Q: What is the target?

A: It is holo-[acyl-carrier-protein] synthase from Bacillota, the enzyme that attaches a phosphopantetheine arm to acyl carrier protein.

Q: Here is the target sequence: MITGIGMDIVEVSRVKKAIISDHFVTRVFTPAEIEYCRSRGQQAAQSFAARFAAKEAIMKAFGTGLRGGKLTDMEILPDELGCPQTRLTGYFADLARTKGVKNIWLSLTHTKEYGAAQCVMEA

The starting design is a 63-residue minibinder: SNMTKDEILYLAIRVYMQGGDEDMLKLFLKVLEQIDDGTFEEHYEDFLDKINDFIEKNGIKKR

In silico complex, binder last:
């Protein structure tokens, strides 16, 4: 049963300016996400933007916003096939357990100008 | 109804990403530095005033 849906879109140019700050990067993204996104070369900013949009989409699907969580409690990395996978820790792991969430489905996309993500939660 | 430092920082980031100007970018990057160097408490009220003023002028949601 679908228990939540969320979507977000963000301008790559805004993310590109923000990721110049290591403080921003480490507060928003996990070490593994940073390593992955920076490995994307010229598409690094788009990769960061899509992940920021994904974290927003997840929070919208929960319907709670950040509350007592951290942005690093949500980690989005590709699996062996390149499909985005979500790992929740801390506050958001507990929230998913409490709400009976069984699956978190993500789709990420980007253009030169925008990063976007869609999230569907199943219980 | 007290926001944590993480919630305040996230609000500033959201406001910037949703259409904030260069002043908002500078503000949230400054807050990041102040949190990391331990000086944010001295600037907390000024930060809240600036972010709330920007939100009200631009019709941005806090959630």

Where does it sit?

A: Its first two helices lie against a mostly helical site, where the target's hydrophobic F24, F52, M59 and L66 mix with charged R14, K17, R27 and E56. All structures and effects described here are computational predictions, judged at the interface rather than measured.

Q: What does Y10->G in the binder's first helix do?

A: It is predicted to diminish binding. Y10 hydrogen-bonds to the target's E56 and rests against E56, M59, L66 and L71, whereas glycine only grazes L66. The binder's R14 gains a salt bridge to E56, apparently too little to replace the ring. The starting design remains the current lead.

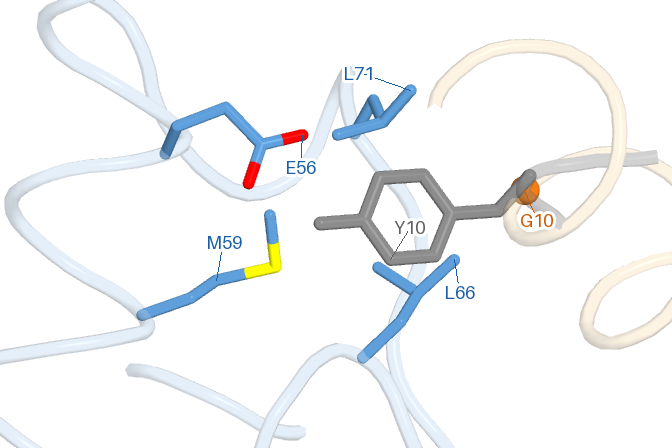
Y10->G is shown with the old residue in gray, the new one in orange, and target residues E56, M59, L66 and L71 in blue. Dashes in these pictures mark polar contacts in a single prediction; the text counts only contacts that most of the models share.

Q: How about D6->E with Y16->W, in the same helix?

A: The pair is predicted to be neutral and is not kept. E6 preserves the salt bridge to the target's R27 and reaches K70. W16 retains the hydrogen bonds and packing with the target's R14 and adds contact with K17. Both seem to do much the same job as the residues they replace.

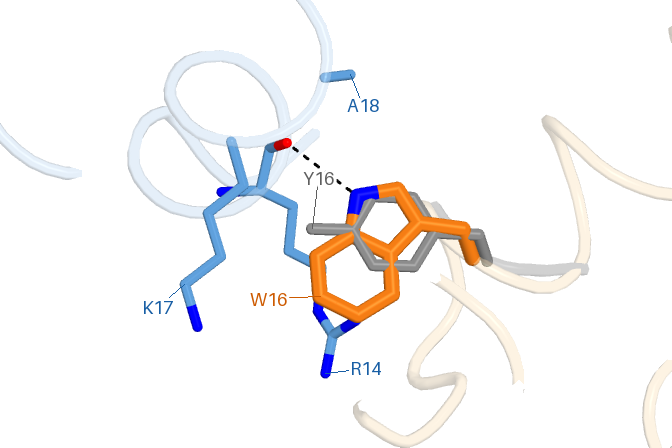
Y16->W is shown beside target residues R14, K17 and A18.

Q: And L32->S with D36->T, in the second helix?

A: This variant scores below the current lead. L32 nestles against the target's H23, F24 and R27, while serine only brushes H23 and R27. T36 gives up aspartate's hydrogen bond to H23 and salt bridge to R27, although the binder's E33 now meets H23. Lost hydrophobic packing is a plausible cause, but this variant cannot separate the substitutions.

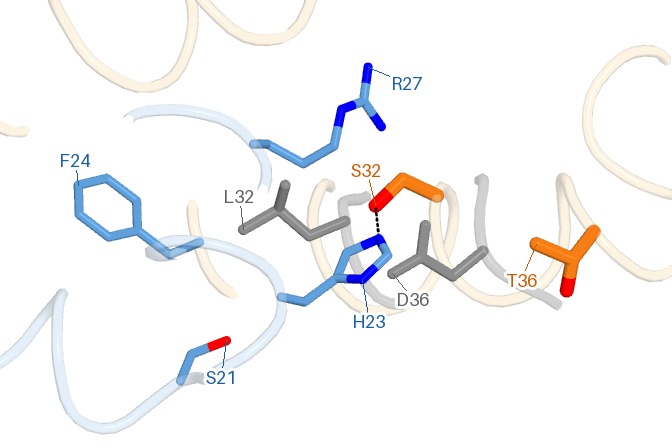
L32->S and D36->T appear with target residues S21, H23, F24 and R27.

Q: What happens with D36->K alone?

A: It scores about level with the current lead, which stays. Lysine still leans on the target's H23 but loses the hydrogen bond to it and the salt bridge to R27. Those polar contacts therefore seem to bring little net benefit, perhaps because water competes for them.

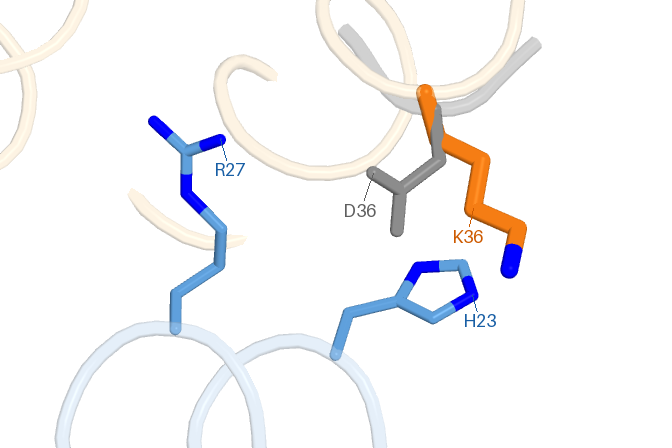
D36->K is shown with target residues H23 and R27.

Q: What about E7->W with M17->Q, in the first helix?

A: The pair is expected to reduce affinity sharply and is dropped. In the current lead, E7 touches the target's R67, and M17 sits among R14, V15, F24 and F52. The variant cannot be placed reliably, so its contacts are unknown. A polar amide may suit methionine's largely hydrophobic niche poorly, but the bulky tryptophan could also be responsible.

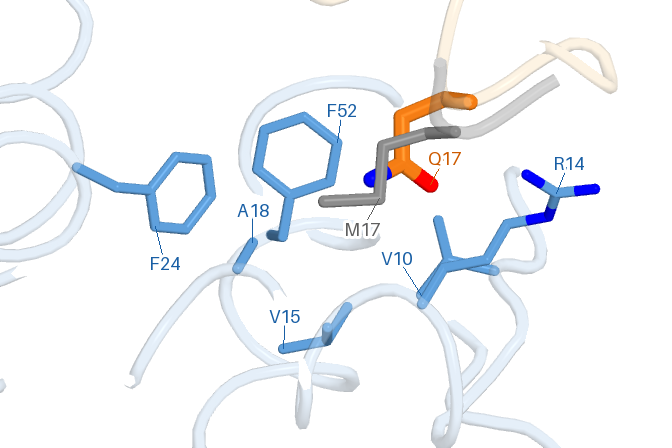
M17->Q is shown among target residues V10, R14, V15, A18, F24 and F52.

Q: How do F28->L and D36->A in the second helix fare?

A: They are predicted to boost binding greatly, and this variant becomes the current lead. L28 meets the target's F24 as phenylalanine did. A36 still touches H23, without aspartate's polar bonds to H23 and R27. These contacts do not explain the gain. Leucine may fit more easily, and alanine favors helices, but neither substitution can be credited alone.

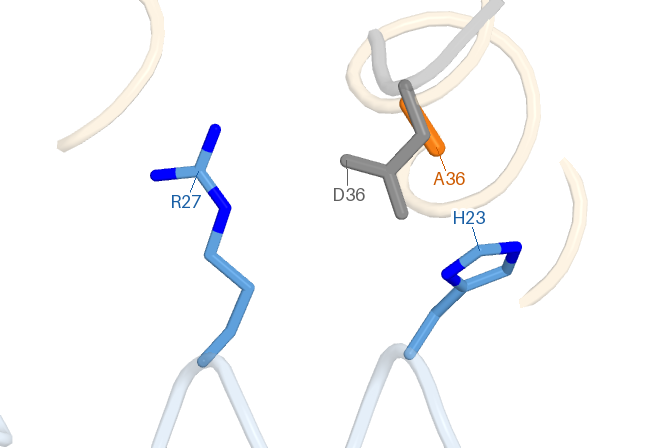
D36->A appears beside target residues H23 and R27.

Q: On that background, what do Y10->F and I35->L do?

A: They are predicted to be neutral and are left behind. F10 loses the hydrogen bond to the target's E56 but still lies against E56, M59, L66 and L71. Set beside the glycine variant, this suggests that the ring matters more than its hydroxyl. Position 35, in the second helix, only skims the target's R27 either way, and the binder's D6 gains contact with K70.

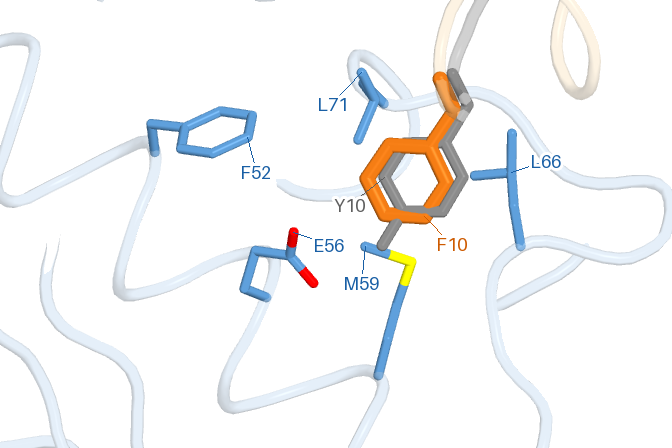
Y10->F is shown with target residues F52, E56, M59, L66 and L71.

Q: And I8->V in the first helix?

A: Expected affinity is about the same, so I8 stays. Neither side chain has lasting contact with the target, which may be why removing a methyl group matters so little.

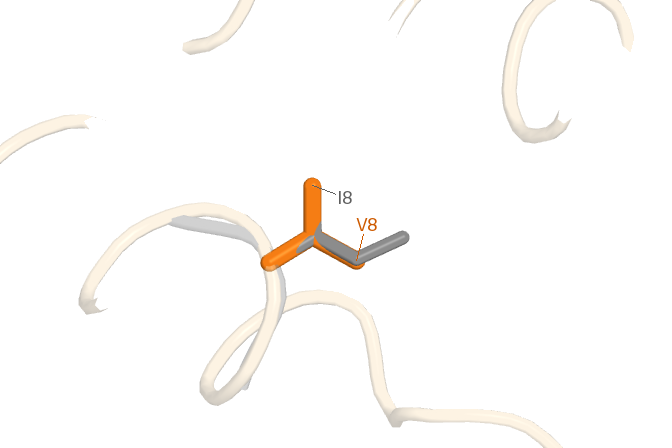
I8->V is shown with no target residue near enough to draw.

Q: What does Q34->S in the second helix do?

A: It is predicted to be beneficial and joins the current lead. Neither glutamine nor serine consistently touches the target, so the contacts leave this gain unexplained.

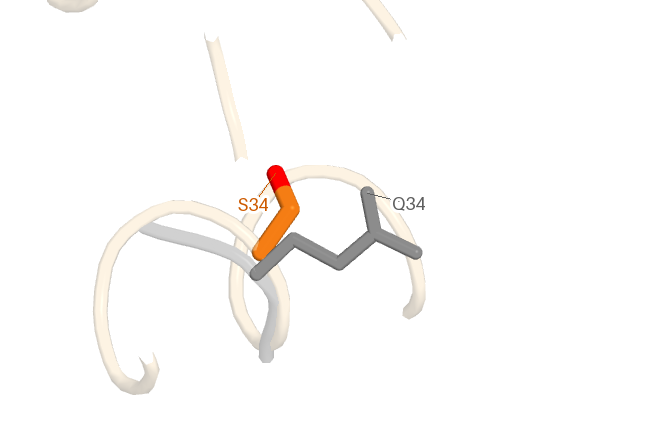
Q34->S is shown with no target residue close enough to include.

Q: What about Y44->K in the third helix, with K62->L in the tail?

A: Together they are expected to enhance affinity, and both are carried forward. Neither position engages the target steadily, before or after. An indirect effect on the binder's shape or the placement of its tail is possible, but neither substitution is isolated.

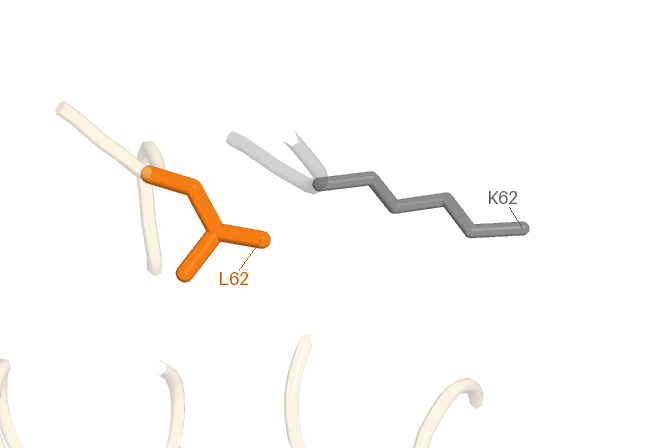
K62->L is shown with the earlier binder overlaid on the new pose and no target residue within drawing range.

Q: How does Y16->E in the first helix compare?

A: It is predicted to be neutral, so Y16 stays. Glutamate keeps the hydrogen bond from its own backbone to the target's R14. It trades tyrosine's packing and hydrogen bond to the R14 backbone for a salt bridge, seemingly an even exchange. Elsewhere, the binder's M17 reaches the target's V10, while its K5 approaches the similarly charged R27.

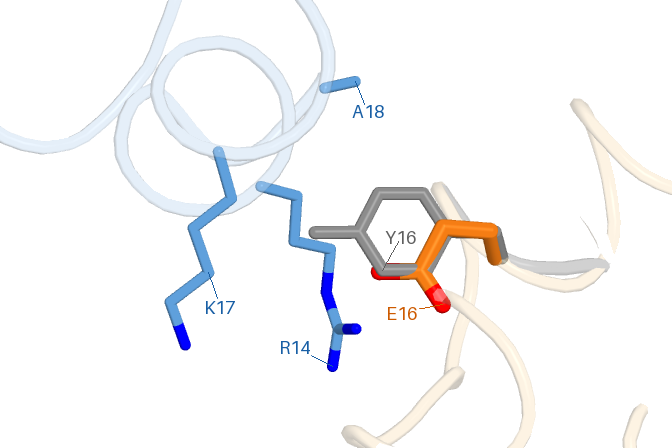
Y16->E appears with target residues R14, K17 and A18.

Q: And M17->F in the first helix with L25->F in the second?

A: This variant scores about the same as the current lead and is not adopted. F17 keeps methionine's partners and adds the target's V10 and A18, while F25 adds A18 to its contact with K17. The binder's E7 also meets R67. However, D6 loses a salt bridge to the target's K70, Y16 its hydrogen bond to the R14 backbone, and L28 its contact with F24. The rings appear to fit, with gains and losses cancelling.

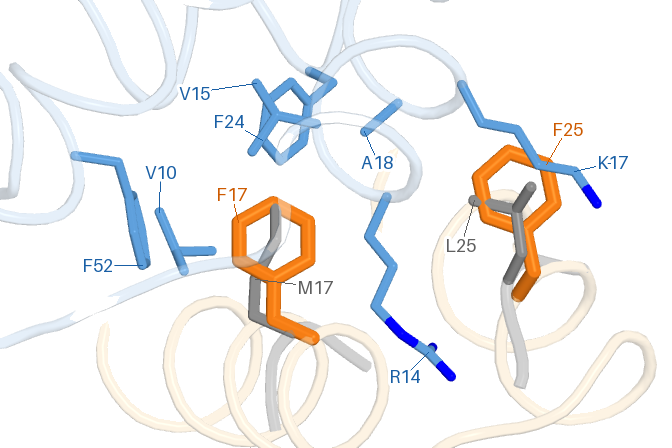
M17->F and L25->F are shown among target residues V10, R14, V15, K17, A18, F24 and F52.

Q: What follows from D6->W with L32->F?

A: The pair is predicted to be strongly deleterious. D6 forms salt bridges with the target's R27 and K70, whereas tryptophan merely rests on R27. F32 keeps leucine's partners H23, F24 and R27, but the binder's L28 and A36 lose touch with F24 and H23, respectively. Lost charge pairing, crowding by the ring at 32, or both could be responsible.

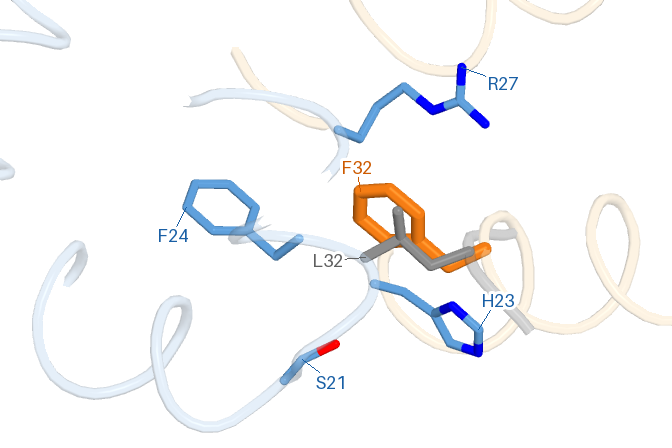
L32->F is shown with target residues S21, H23, F24 and R27.

Q: What about L32->K alone?

A: It scores far below the current lead. Leucine's fit against the target's H23, F24 and R27 gives way to a complex with no dependable arrangement. A likely reason is that lysine brings a positive charge into a hydrophobic contact beside positive R27.

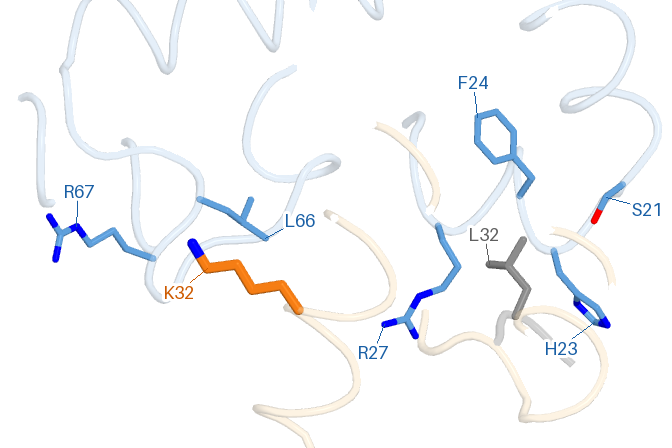
L32->K is overlaid on the earlier design's pose, with target residues S21, H23, F24, R27, L66 and R67.

Q: And L32->M?

A: It is expected to reduce affinity, so L32 stays. Methionine still meets the target's H23 and F24 but loses R27, which the binder's I35 now contacts. Hydrophobicity alone seems insufficient here, and leucine's branched shape probably fits better.

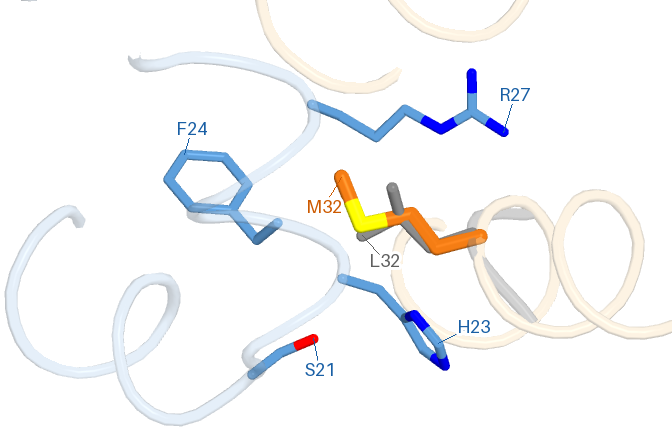
L32->M appears beside target residues S21, H23, F24 and R27.

Q: What does L25->F do by itself?

A: It is predicted to leave binding about unchanged and is not kept. The ring retains contact with the target's K17 and adds A18, but the binder's L28 again parts from F24. The extra bulk seems to shift packing without improving it.

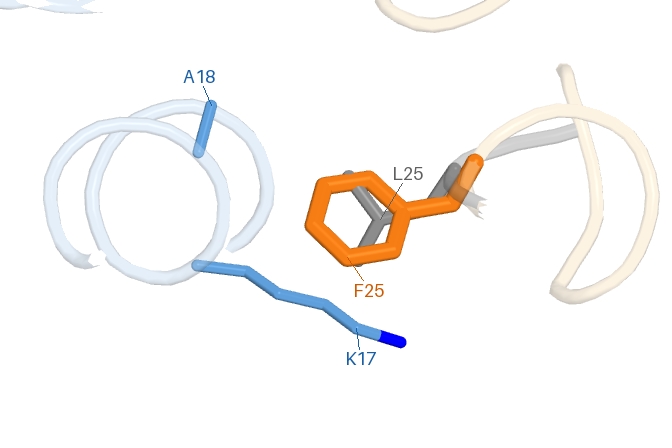
L25->F is shown with target residues K17 and A18.

Q: How about G20->Y in the loop after the first helix, with R63->A in the tail?

A: This variant is predicted to diminish binding. G20 hydrogen-bonds through its backbone to the target's R14, whereas tyrosine hardly reaches it, and the binder's G19 takes over that bond. R63, though near positive K60, makes a salt bridge to the target's D8 and a hydrogen bond to the I9 backbone, both lost with alanine. Either a strained loop or a released tail could explain the decline.

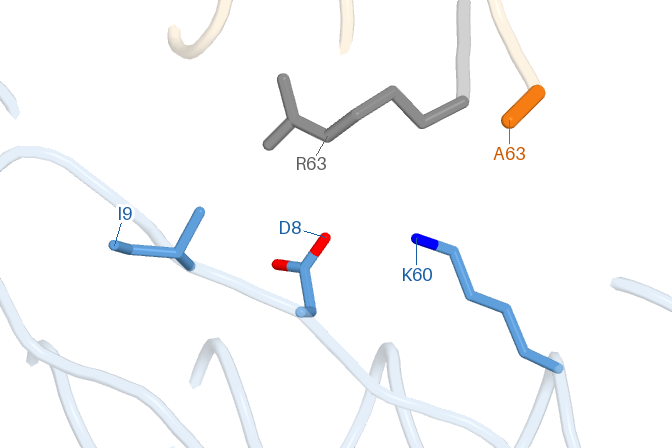
R63->A is shown with target residues D8, I9 and K60.

Q: Which design comes out best overall?

A: The one carrying F28->L, Q34->S, D36->A, Y44->K and K62->L scores far above the start and has a confidently predicted interface. Its sequence is: SNMTKDEILYLAIRVYMQGGDEDMLKLLLKVLESIADGTFEEHKEDFLDKINDFIEKNGIKLR

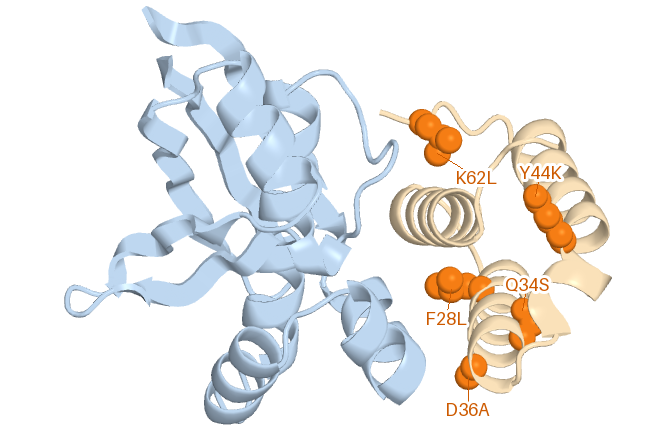
The whole final complex shows the target in pale blue, the binder in pale orange, and side chains that differ from the start as orange spheres.

Q: What does this target want from a binder?

A: The predictions favor well-fitted hydrophobic side chains bordered by polar contacts. Binder position 32 prefers leucine against the target's H23, F24 and R27. Position 10 suits an aromatic ring against M59, L66 and L71, with the hydroxyl apparently optional. Position 17 accepts methionine or phenylalanine near F24 and F52, which the binder's unvaried I13 also contacts. Leucine at 28 and alanine at 36 are strongly favored as a pair.

Around these, the predictions support an acid at 6 facing the target's R27 and K70, glycine at 20, and arginine at 63 facing D8, though that evidence comes from paired substitutions. Positions 16 and 25 tolerate the changes tried. S34 and the K44 and L62 pair are favored without steady target contact.

The predictions argue against removing the ring at 10 or placing lysine or methionine at 32, and less certainly against serine or phenylalanine at 32 and glutamine at 17. Added contact or a new salt bridge does not by itself raise expected affinity.